The target was the transcription-repair coupling factor from Spirosoma, possibly a single domain of it.

Target sequence: MFVHTVFFWLRHPESQDDHQALRAGLEGLKSITDITTAYVGTPAETRRPVIDHSYDFALTLVFADKAAHDAYQVHPGHLAFVDKCSHLWERVQIYDAVS

Starting minibinder sequence: GEEEEDEELYEEFMRLLRELISNPDASAEELMEKFRRLLDIVRRVKNIRKLLRKFAKVMKELSERSKISPEIIEILYYLLQVIMNRIMSRQ

Structure prediction before any mutation:
Amino acid sequence: MFVHTVFFWLRHPESQDDHQALRAGLEGLKSITDITTAYVGTPAETRRPVIDHSYDFALTLVFADKAAHDAYQVHPGHLAFVDKCSHLWERVQIYDAVS
Amino acid sequence: GEEEEDEELYEEFMRLLRELISNPDASAEELMEKFRRLLDIVRRVKNIRKLLRKFAKVMKELSERSKISPEIIEILYYLLQVIMNRIMSRQ
Repeated sequence: MFVHTVFFWLRHPESQDDHQALRAGLEGLKSITDITTAYVGTPAETRRPVIDHSYDFALTLVFADKAAHDAYQVHPGHLAFVDKCSHLWERVQIYDAVS
Repeated sequence: GEEEEDEELYEEFMRLLRELISNPDASAEELMEKFRRLLDIVRRVKNIRKLLRKFAKVMKELSERSKISPEIIEILYYLLQVIMNRIMSRQ
């Protein structure tokens, strides 16, 4: 399995419109056929010093392998998402893991 | 002007992408030549977001095929990474 996890920090975290736009874009990614499992979330209500809850959205995508992940990255749906939504965030942090 | 120069680059980028994806029998030398030119275009265009839209357009045209080799996908993903670096560096 290849697990692609992305955390997003909005440029304007106070903007309800921007929250809704990024959520819609992230939910739209779930229809891309290379993805085995997809989750879109926001910070849970957990608080410990080791828990980073400063992000606005988390995207978790599971792929069968690296090839499926790379195909997703260049899929027209993902390219459209980047074009439509990349102006909404100021920061992303990516963690890629294999199992 | 810059707009006119970019228009020629967008058209060349789309043509090269289509050639890259549609020619399964290309030699390694042919692939590397196209890759180098594609990468040069990604580095030179002024409107990187418009280039991304052209990239997406070609991928939409060809995504129904689902026959893109892993080697070609790696090239396309590398091009996307360079595009993303330019988009993010402009924030």

All structures were computer models, and the effects on binding were predicted from their interfaces rather than measured.

Trial 1, S22R/A56T, was predicted to be deleterious relative to the starting design. Binder position 22, in helix 1, made no lasting target contact as either Ser or Arg. In helix 3, Thr56 touched target Leu79 as Ala56 had, and the binder's terminal Gln91 came to rest against target Arg11. The contacts did not explain the loss, and the starting design remained the parent.

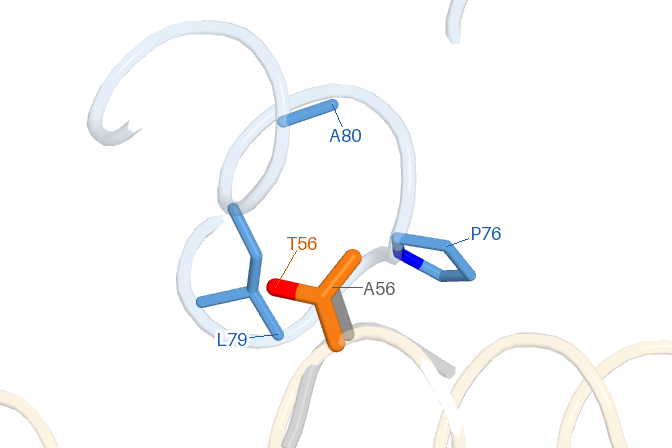
A56T near target Pro76, Leu79 and Ala80, with the old side chain in gray, the new one in orange and target residues in blue. Each close-up shows one of several predicted models, with close polar atoms joined by dashes; the text counts only contacts that most of the models share.

Trial 2, L76D/M84L, scored below the parent. Both helix 4 positions kept their partners, Asp76 against target Val74 and Leu84 against target Val82. Pressing a carboxylate onto a valine costs hydration without supplying a polar partner, which may explain the result, although the branched Leu84 could also have contributed.

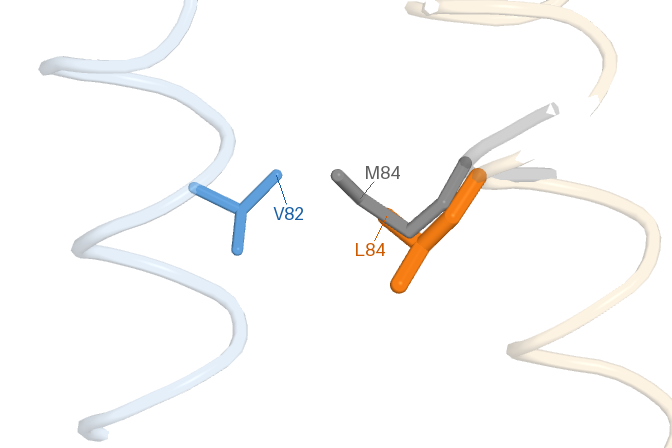
M84L beside target Val82.

In trial 3, F55L/K60H brought a large predicted loss. In the parent's helix 3, Phe55 had lain against target Leu79 and Lys60 against target Pro76. The variant could not be placed reliably on the target, so its contacts were unknown. Shrinking the phenylalanine may have weakened the hydrophobic face, but this could not be separated from the effect of His60.

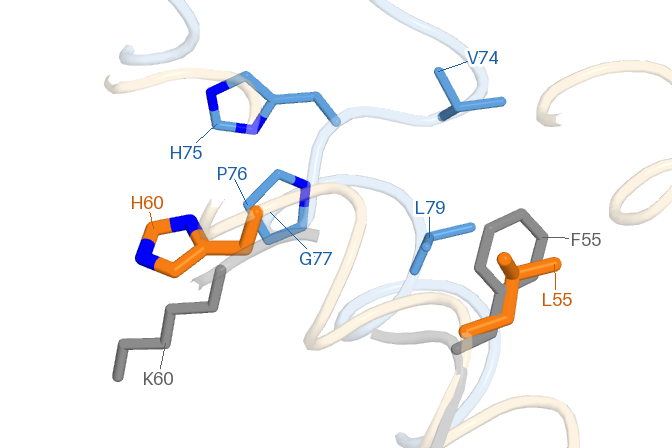
F55L/K60H laid onto the parent's pose, with target Val74, Pro76 and Leu79 among the residues drawn.

Trial 4 introduced I73E/L76V, which was predicted to destabilize the complex severely. Binder Ile73 had touched target Asp70 and Ala71, and binder Leu76 had covered target Val74. The model was again uncertain about how the variant sat. A glutamate near the target's Asp70 could be repelled, and a shorter side chain at 76 might leave Val74 poorly covered.

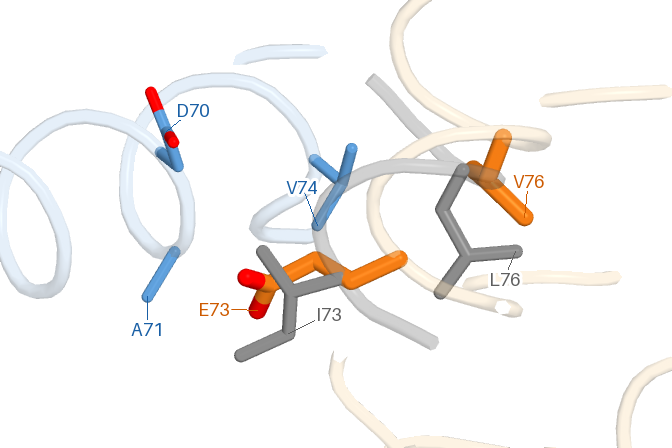
I73E/L76V with target Asp70, Ala71 and Val74.

With Y77N/Q91V in trial 5, predicted affinity increased. Tyr77, in binder helix 4, had spread across target His69, Asp70 and Gln73. The smaller Asn77 stayed against Asp70 and formed a hydrogen bond to its backbone, suggesting that this polar patch suited a compact amide better than a bulky ring. At the binder's tail, Gln91 had only grazed target Glu90, and Val91 had no stable partner. Binder Ile73 lost touch with target Ala71, and binder Glu74 no longer sat near the like charge of target Asp70. Y77N/Q91V was carried forward as the new parent.

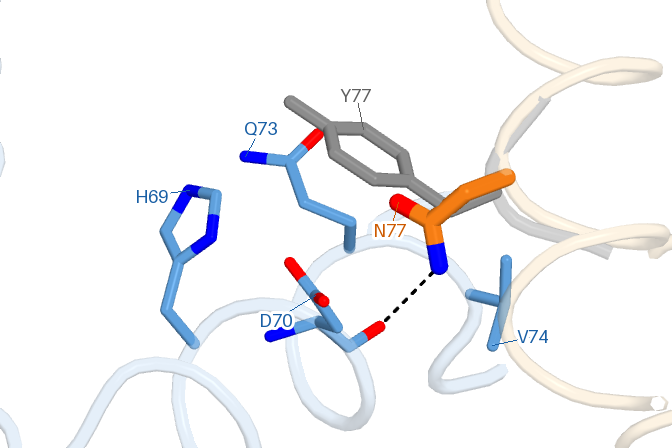
Y77N with target His69, Asp70, Gln73 and Val74.

Trial 6, R65E/N77Y, gave a predicted loss. Tyrosine regained its contacts with target His69, Asp70 and Gln73 but gave up the backbone hydrogen bond. Binder position 65 stayed clear of the target with either charge, so the result pointed to Asn77 as the useful mutation of trial 5, though an indirect effect of Glu65 remained possible.

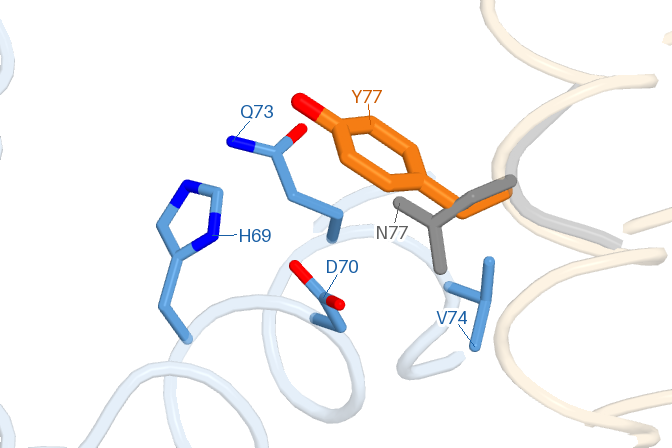
N77Y beside target His69, Asp70, Gln73 and Val74.

L52F/R53Y, in trial 7, scored far below the parent. In helix 3, Phe52 met the same target residues as Leu52, namely Leu79, Val82 and Asp83. Arg53 had formed a salt bridge with target Asp83, whereas the uncharged Tyr53 only brushed it. Binder Arg49 also lost its hydrogen bond to target Ser86, and binder Met59 and Leu80 parted from target Pro76 and Gln73, respectively. The missing charge pair and the extra bulk were both plausible causes.

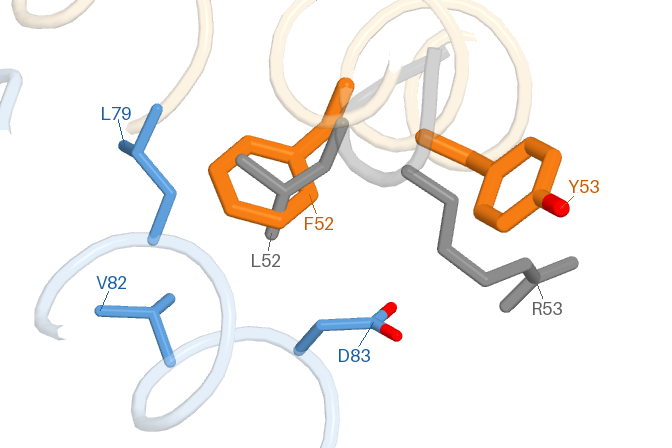
L52F/R53Y facing target Leu79, Val82 and Asp83.

For trial 8, A56T/N77Y, predicted affinity decreased sharply. Thr56 reached target Ala80 as well as Leu79, and Tyr77 again traded the hydrogen bond to target Asp70 for broader packing. The loss exceeded that of trial 6, hinting that threonine added a cost in this setting despite its wider contact.

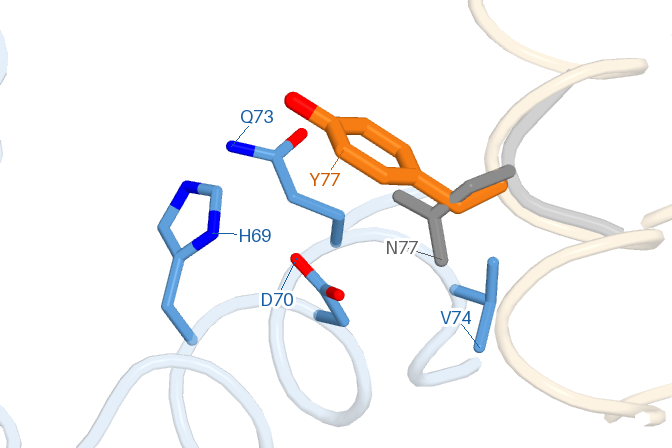
N77Y with target His69, Asp70, Gln73 and Val74.

Trial 9, L52V/I87T, was predicted to be strongly deleterious. Val52 still touched target Val82 and Asp83 but no longer reached Leu79. Near the end of helix 4, Thr87 lost the marginal contact that Ile87 had made with target Val82 and Ser86. The binder's Arg49 hydrogen bond to target Ser86 and its Met88 contact with target Trp89 also disappeared. Valine may have been too short for this site, and both new residues are β-branched and less suited to a helix than leucine.

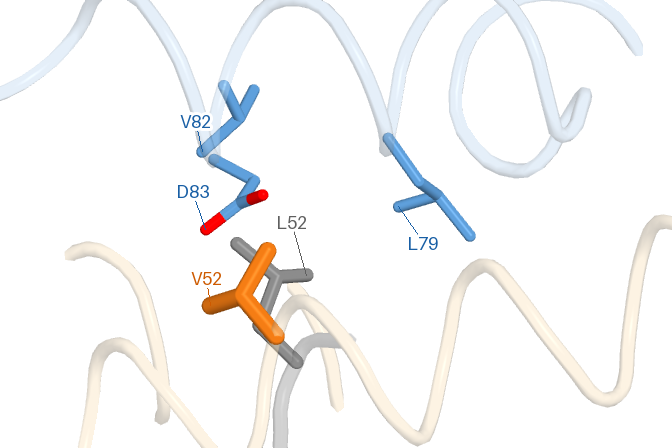
L52V opposite target Leu79, Val82 and Asp83.

Trial 10 combined K60A/S63M and was predicted to stabilize the complex. Both positions lay in helix 3. Ala60 kept the contact with target Pro76 that Lys60 had made. Ser63 had scarcely reached that proline, but Met63 extended onto target Ala71, Val74 and His75. Its long, flexible, nonpolar side chain probably covered surface that serine had left open, although removing the lysine may also have helped. This variant became the parent, carrying Y77N/Q91V with it.

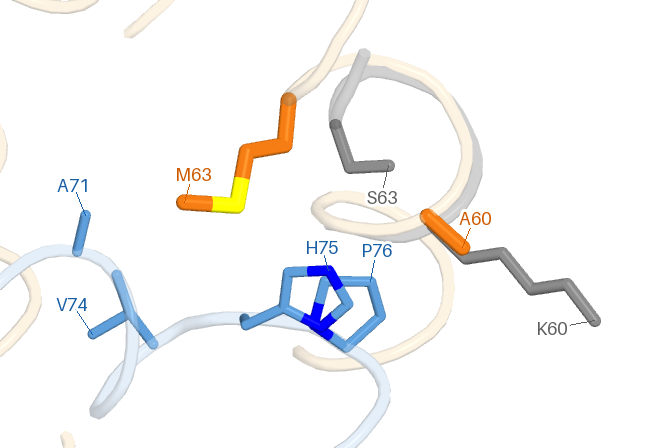
K60A/S63M with target Ala71, Val74, His75 and Pro76.

In trial 11, M63A/I87M scored below the new parent. Ala63 kept none of the methionine's target contacts. Met87 settled against target Val82 more firmly than Ile87 had, but binder Met88 left target Trp89. The result fitted a need for reach at position 63, without excluding a cost from Met87.

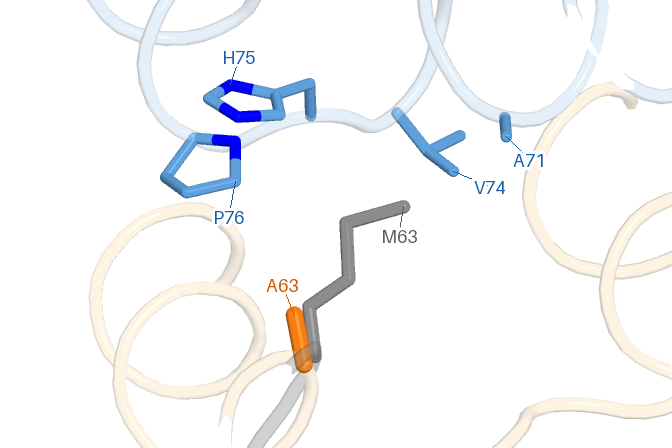
M63A near target Ala71, Val74, His75 and Pro76.

A large predicted loss followed M59Y/L80S in trial 12. In the parent, Met59 of helix 3 had spanned target Val74, Pro76 and Leu79, while Leu80 of helix 4 had met target Gln73 and Leu79. No trustworthy binding arrangement emerged for the variant. A rigid ring at one position and a small polar group at the other may each have spoiled the fit around the target's Leu79.

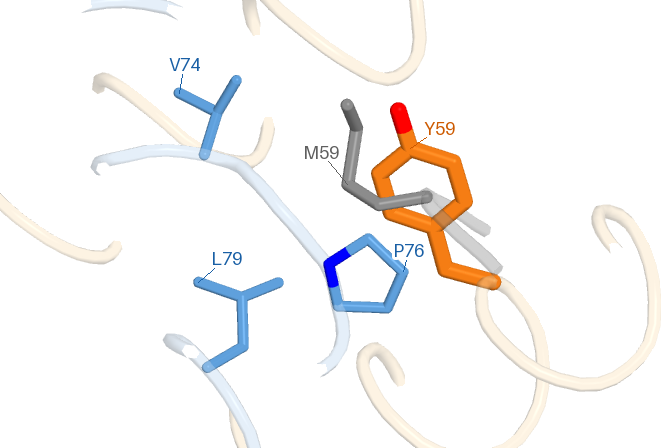
M59Y with target Val74, Pro76 and Leu79.

Trial 13, E74K/V91Q, was predicted to be neutral. Neither binder position held a consistent target contact before or after. Binder Arg90 was no longer close to the like charge of target Arg11, with no evident benefit. Tolerance of glutamine at 91 further suggested that Asn77 had supplied the gain in trial 5. The parent was retained.

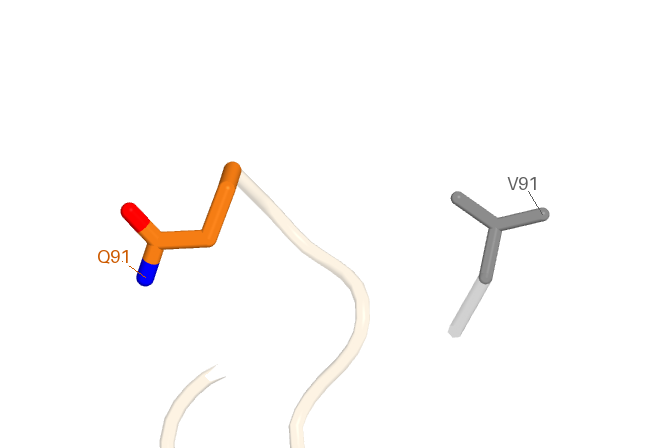
V91Q with the old binder laid onto the new pose and no target residue close enough to be drawn.

With A56T/V91Q in trial 14, predicted affinity was essentially unchanged, and the parent stayed. Thr56 touched target Pro76 and Ala80 in addition to Leu79. This time Gln91 formed hydrogen bonds to target Arg11 and the backbone of target Ser86. These may have offset a cost from threonine, or threonine may have been tolerated in this background. In either case, added contacts did not amount to a predicted gain.

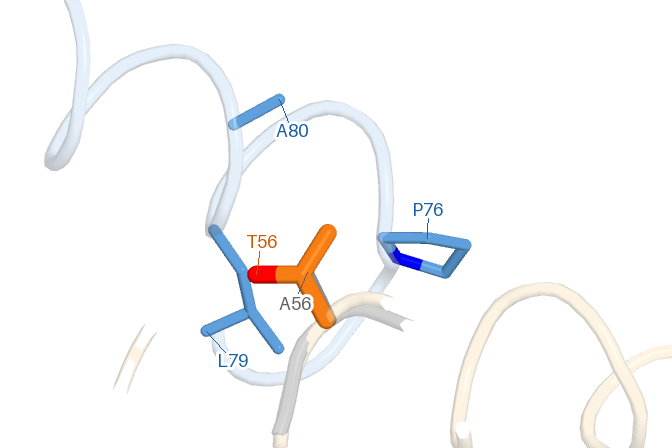
A56T beside target Pro76, Leu79 and Ala80.

Trial 15, I87S/M88I, was predicted to destabilize the complex. Ser87 lost the faint contact of Ile87 with target Val82 and Ser86, and Ile88 did not reach target Trp89, against which Met88 had rested. Methionine pairs well with aromatic rings, so losing it may have loosened this end of helix 4. A new contact between binder Met63 and target Pro76 did not compensate.

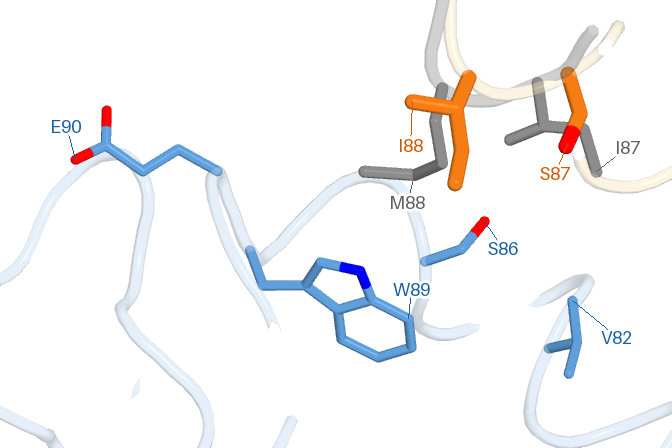
I87S/M88I with target Val82, Ser86, Trp89 and Glu90.

In trial 16, L52F/M59Y scored far below the parent. Phe52 kept the leucine's partners, but Tyr59 touched only target Leu79, giving up Val74 and Pro76. The binder shifted, pulling its Phe55 and Ala56 off target Leu79 and bringing its Arg49 near the like charge of target Arg11. The added rings appeared too bulky for the original seating.

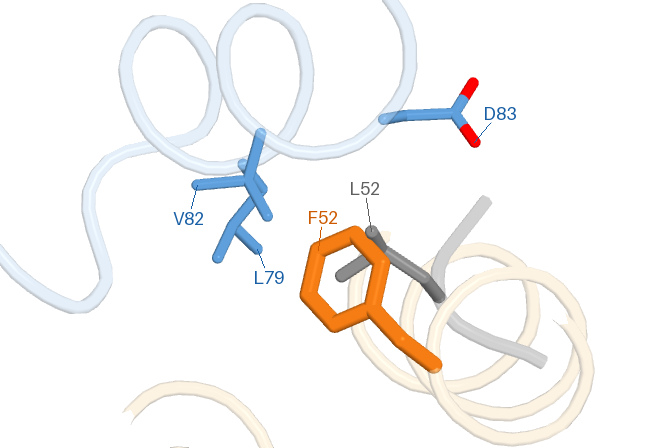
L52F with target Leu79, Val82 and Asp83.

Trial 17, L52F/N77M, produced a steep decrease in predicted affinity. Met77 lay against target Asp70 and Gln73, but its side chain could not replace the asparagine's hydrogen bond. Phe52 again kept its neighbors, while binder Arg49 lost its bond to the backbone of target Asp83, and binder Met59 and Met88 left target Pro76 and Trp89, respectively. Every variant with Phe52 had fared much worse, which implicated the ring, although it was never tested alone.

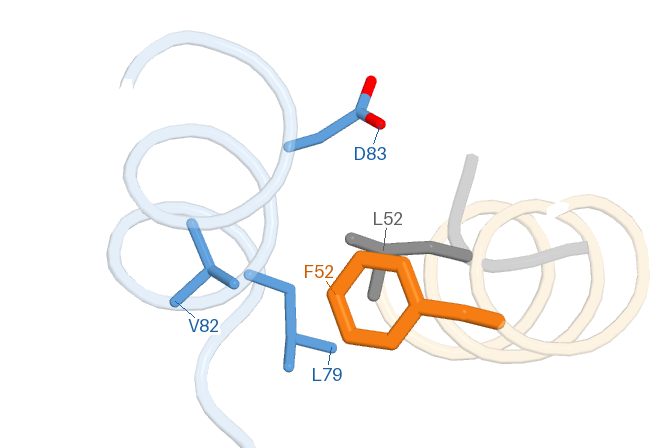
L52F against target Leu79, Val82 and Asp83.

Trial 18, R49H/I73V, was predicted to be neutral. In helix 3, Arg49 had formed hydrogen bonds to target Ser86 and the backbone of target Asp83. His49 kept the backbone bond and exchanged Ser86 for the Asp83 side chain, while Val73 touched target Asp70 as Ile73 had. Each substitution seemed to preserve the role of its position, and the parent was kept.

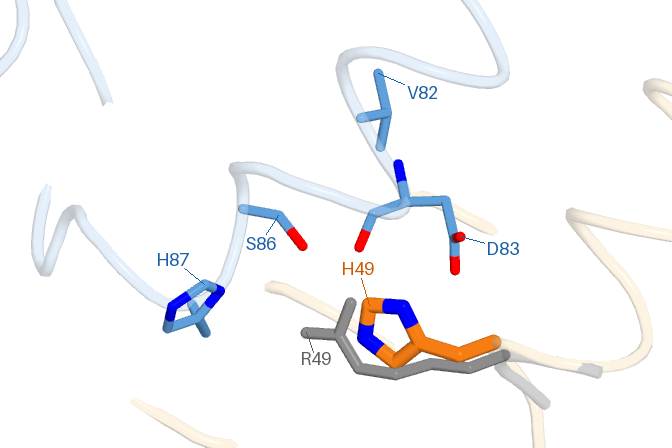
R49H with target Val82, Asp83, Ser86 and His87.

The best design overall was the parent from trial 10, carrying K60A/S63M/Y77N/Q91V. It scored far above the starting design in predicted binding, and its interface was modelled with confidence.

Final sequence: GEEEEDEELYEEFMRLLRELISNPDASAEELMEKFRRLLDIVRRVKNIRKLLRKFAKVMAELMERSKISPEIIEILNYLLQVIMNRIMSRV

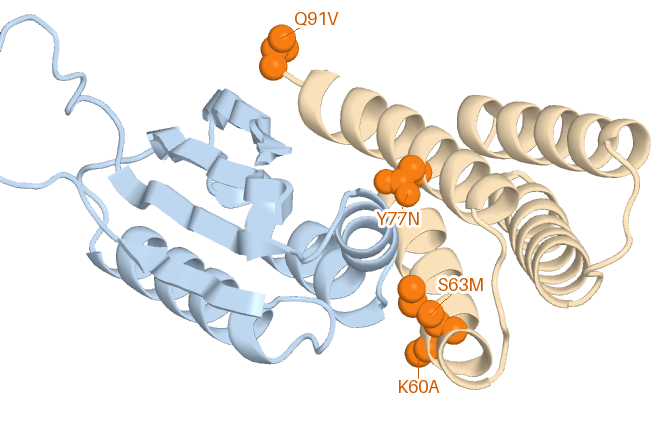
The final complex, with the target in pale blue, the binder in pale orange and side chains that differ from the start as orange spheres.

The predictions favored a close hydrophobic fit of binder helices 3 and 4 over target Val74, Pro76, Leu79 and Val82. Binder Leu52, Phe55, Met59, Leu76, Leu80 and Met84 carried this face, with alanine sufficient at 56 and 60. A long nonpolar side chain was favored at 63, reaching target Ala71, Val74 and His75, and Met88 against target Trp89 appeared useful. Around that core, the favored binder residues were Asn77 for the backbone of target Asp70, Arg53 for the charge of target Asp83, a hydrogen-bond donor such as Arg or His at 49, and Ile or Val at 73. Binder positions 74 and 91 appeared permissive.

Because mutations came in pairs, individual costs remained inferences. With that caution, the predictions argued against aromatic rings at binder positions 52, 53, 59 and 77, shorter side chains at 52, 55, 63, 76 and 80, acidic residues at 73 and 76, and trading the hydrogen bond at 77 for broader packing.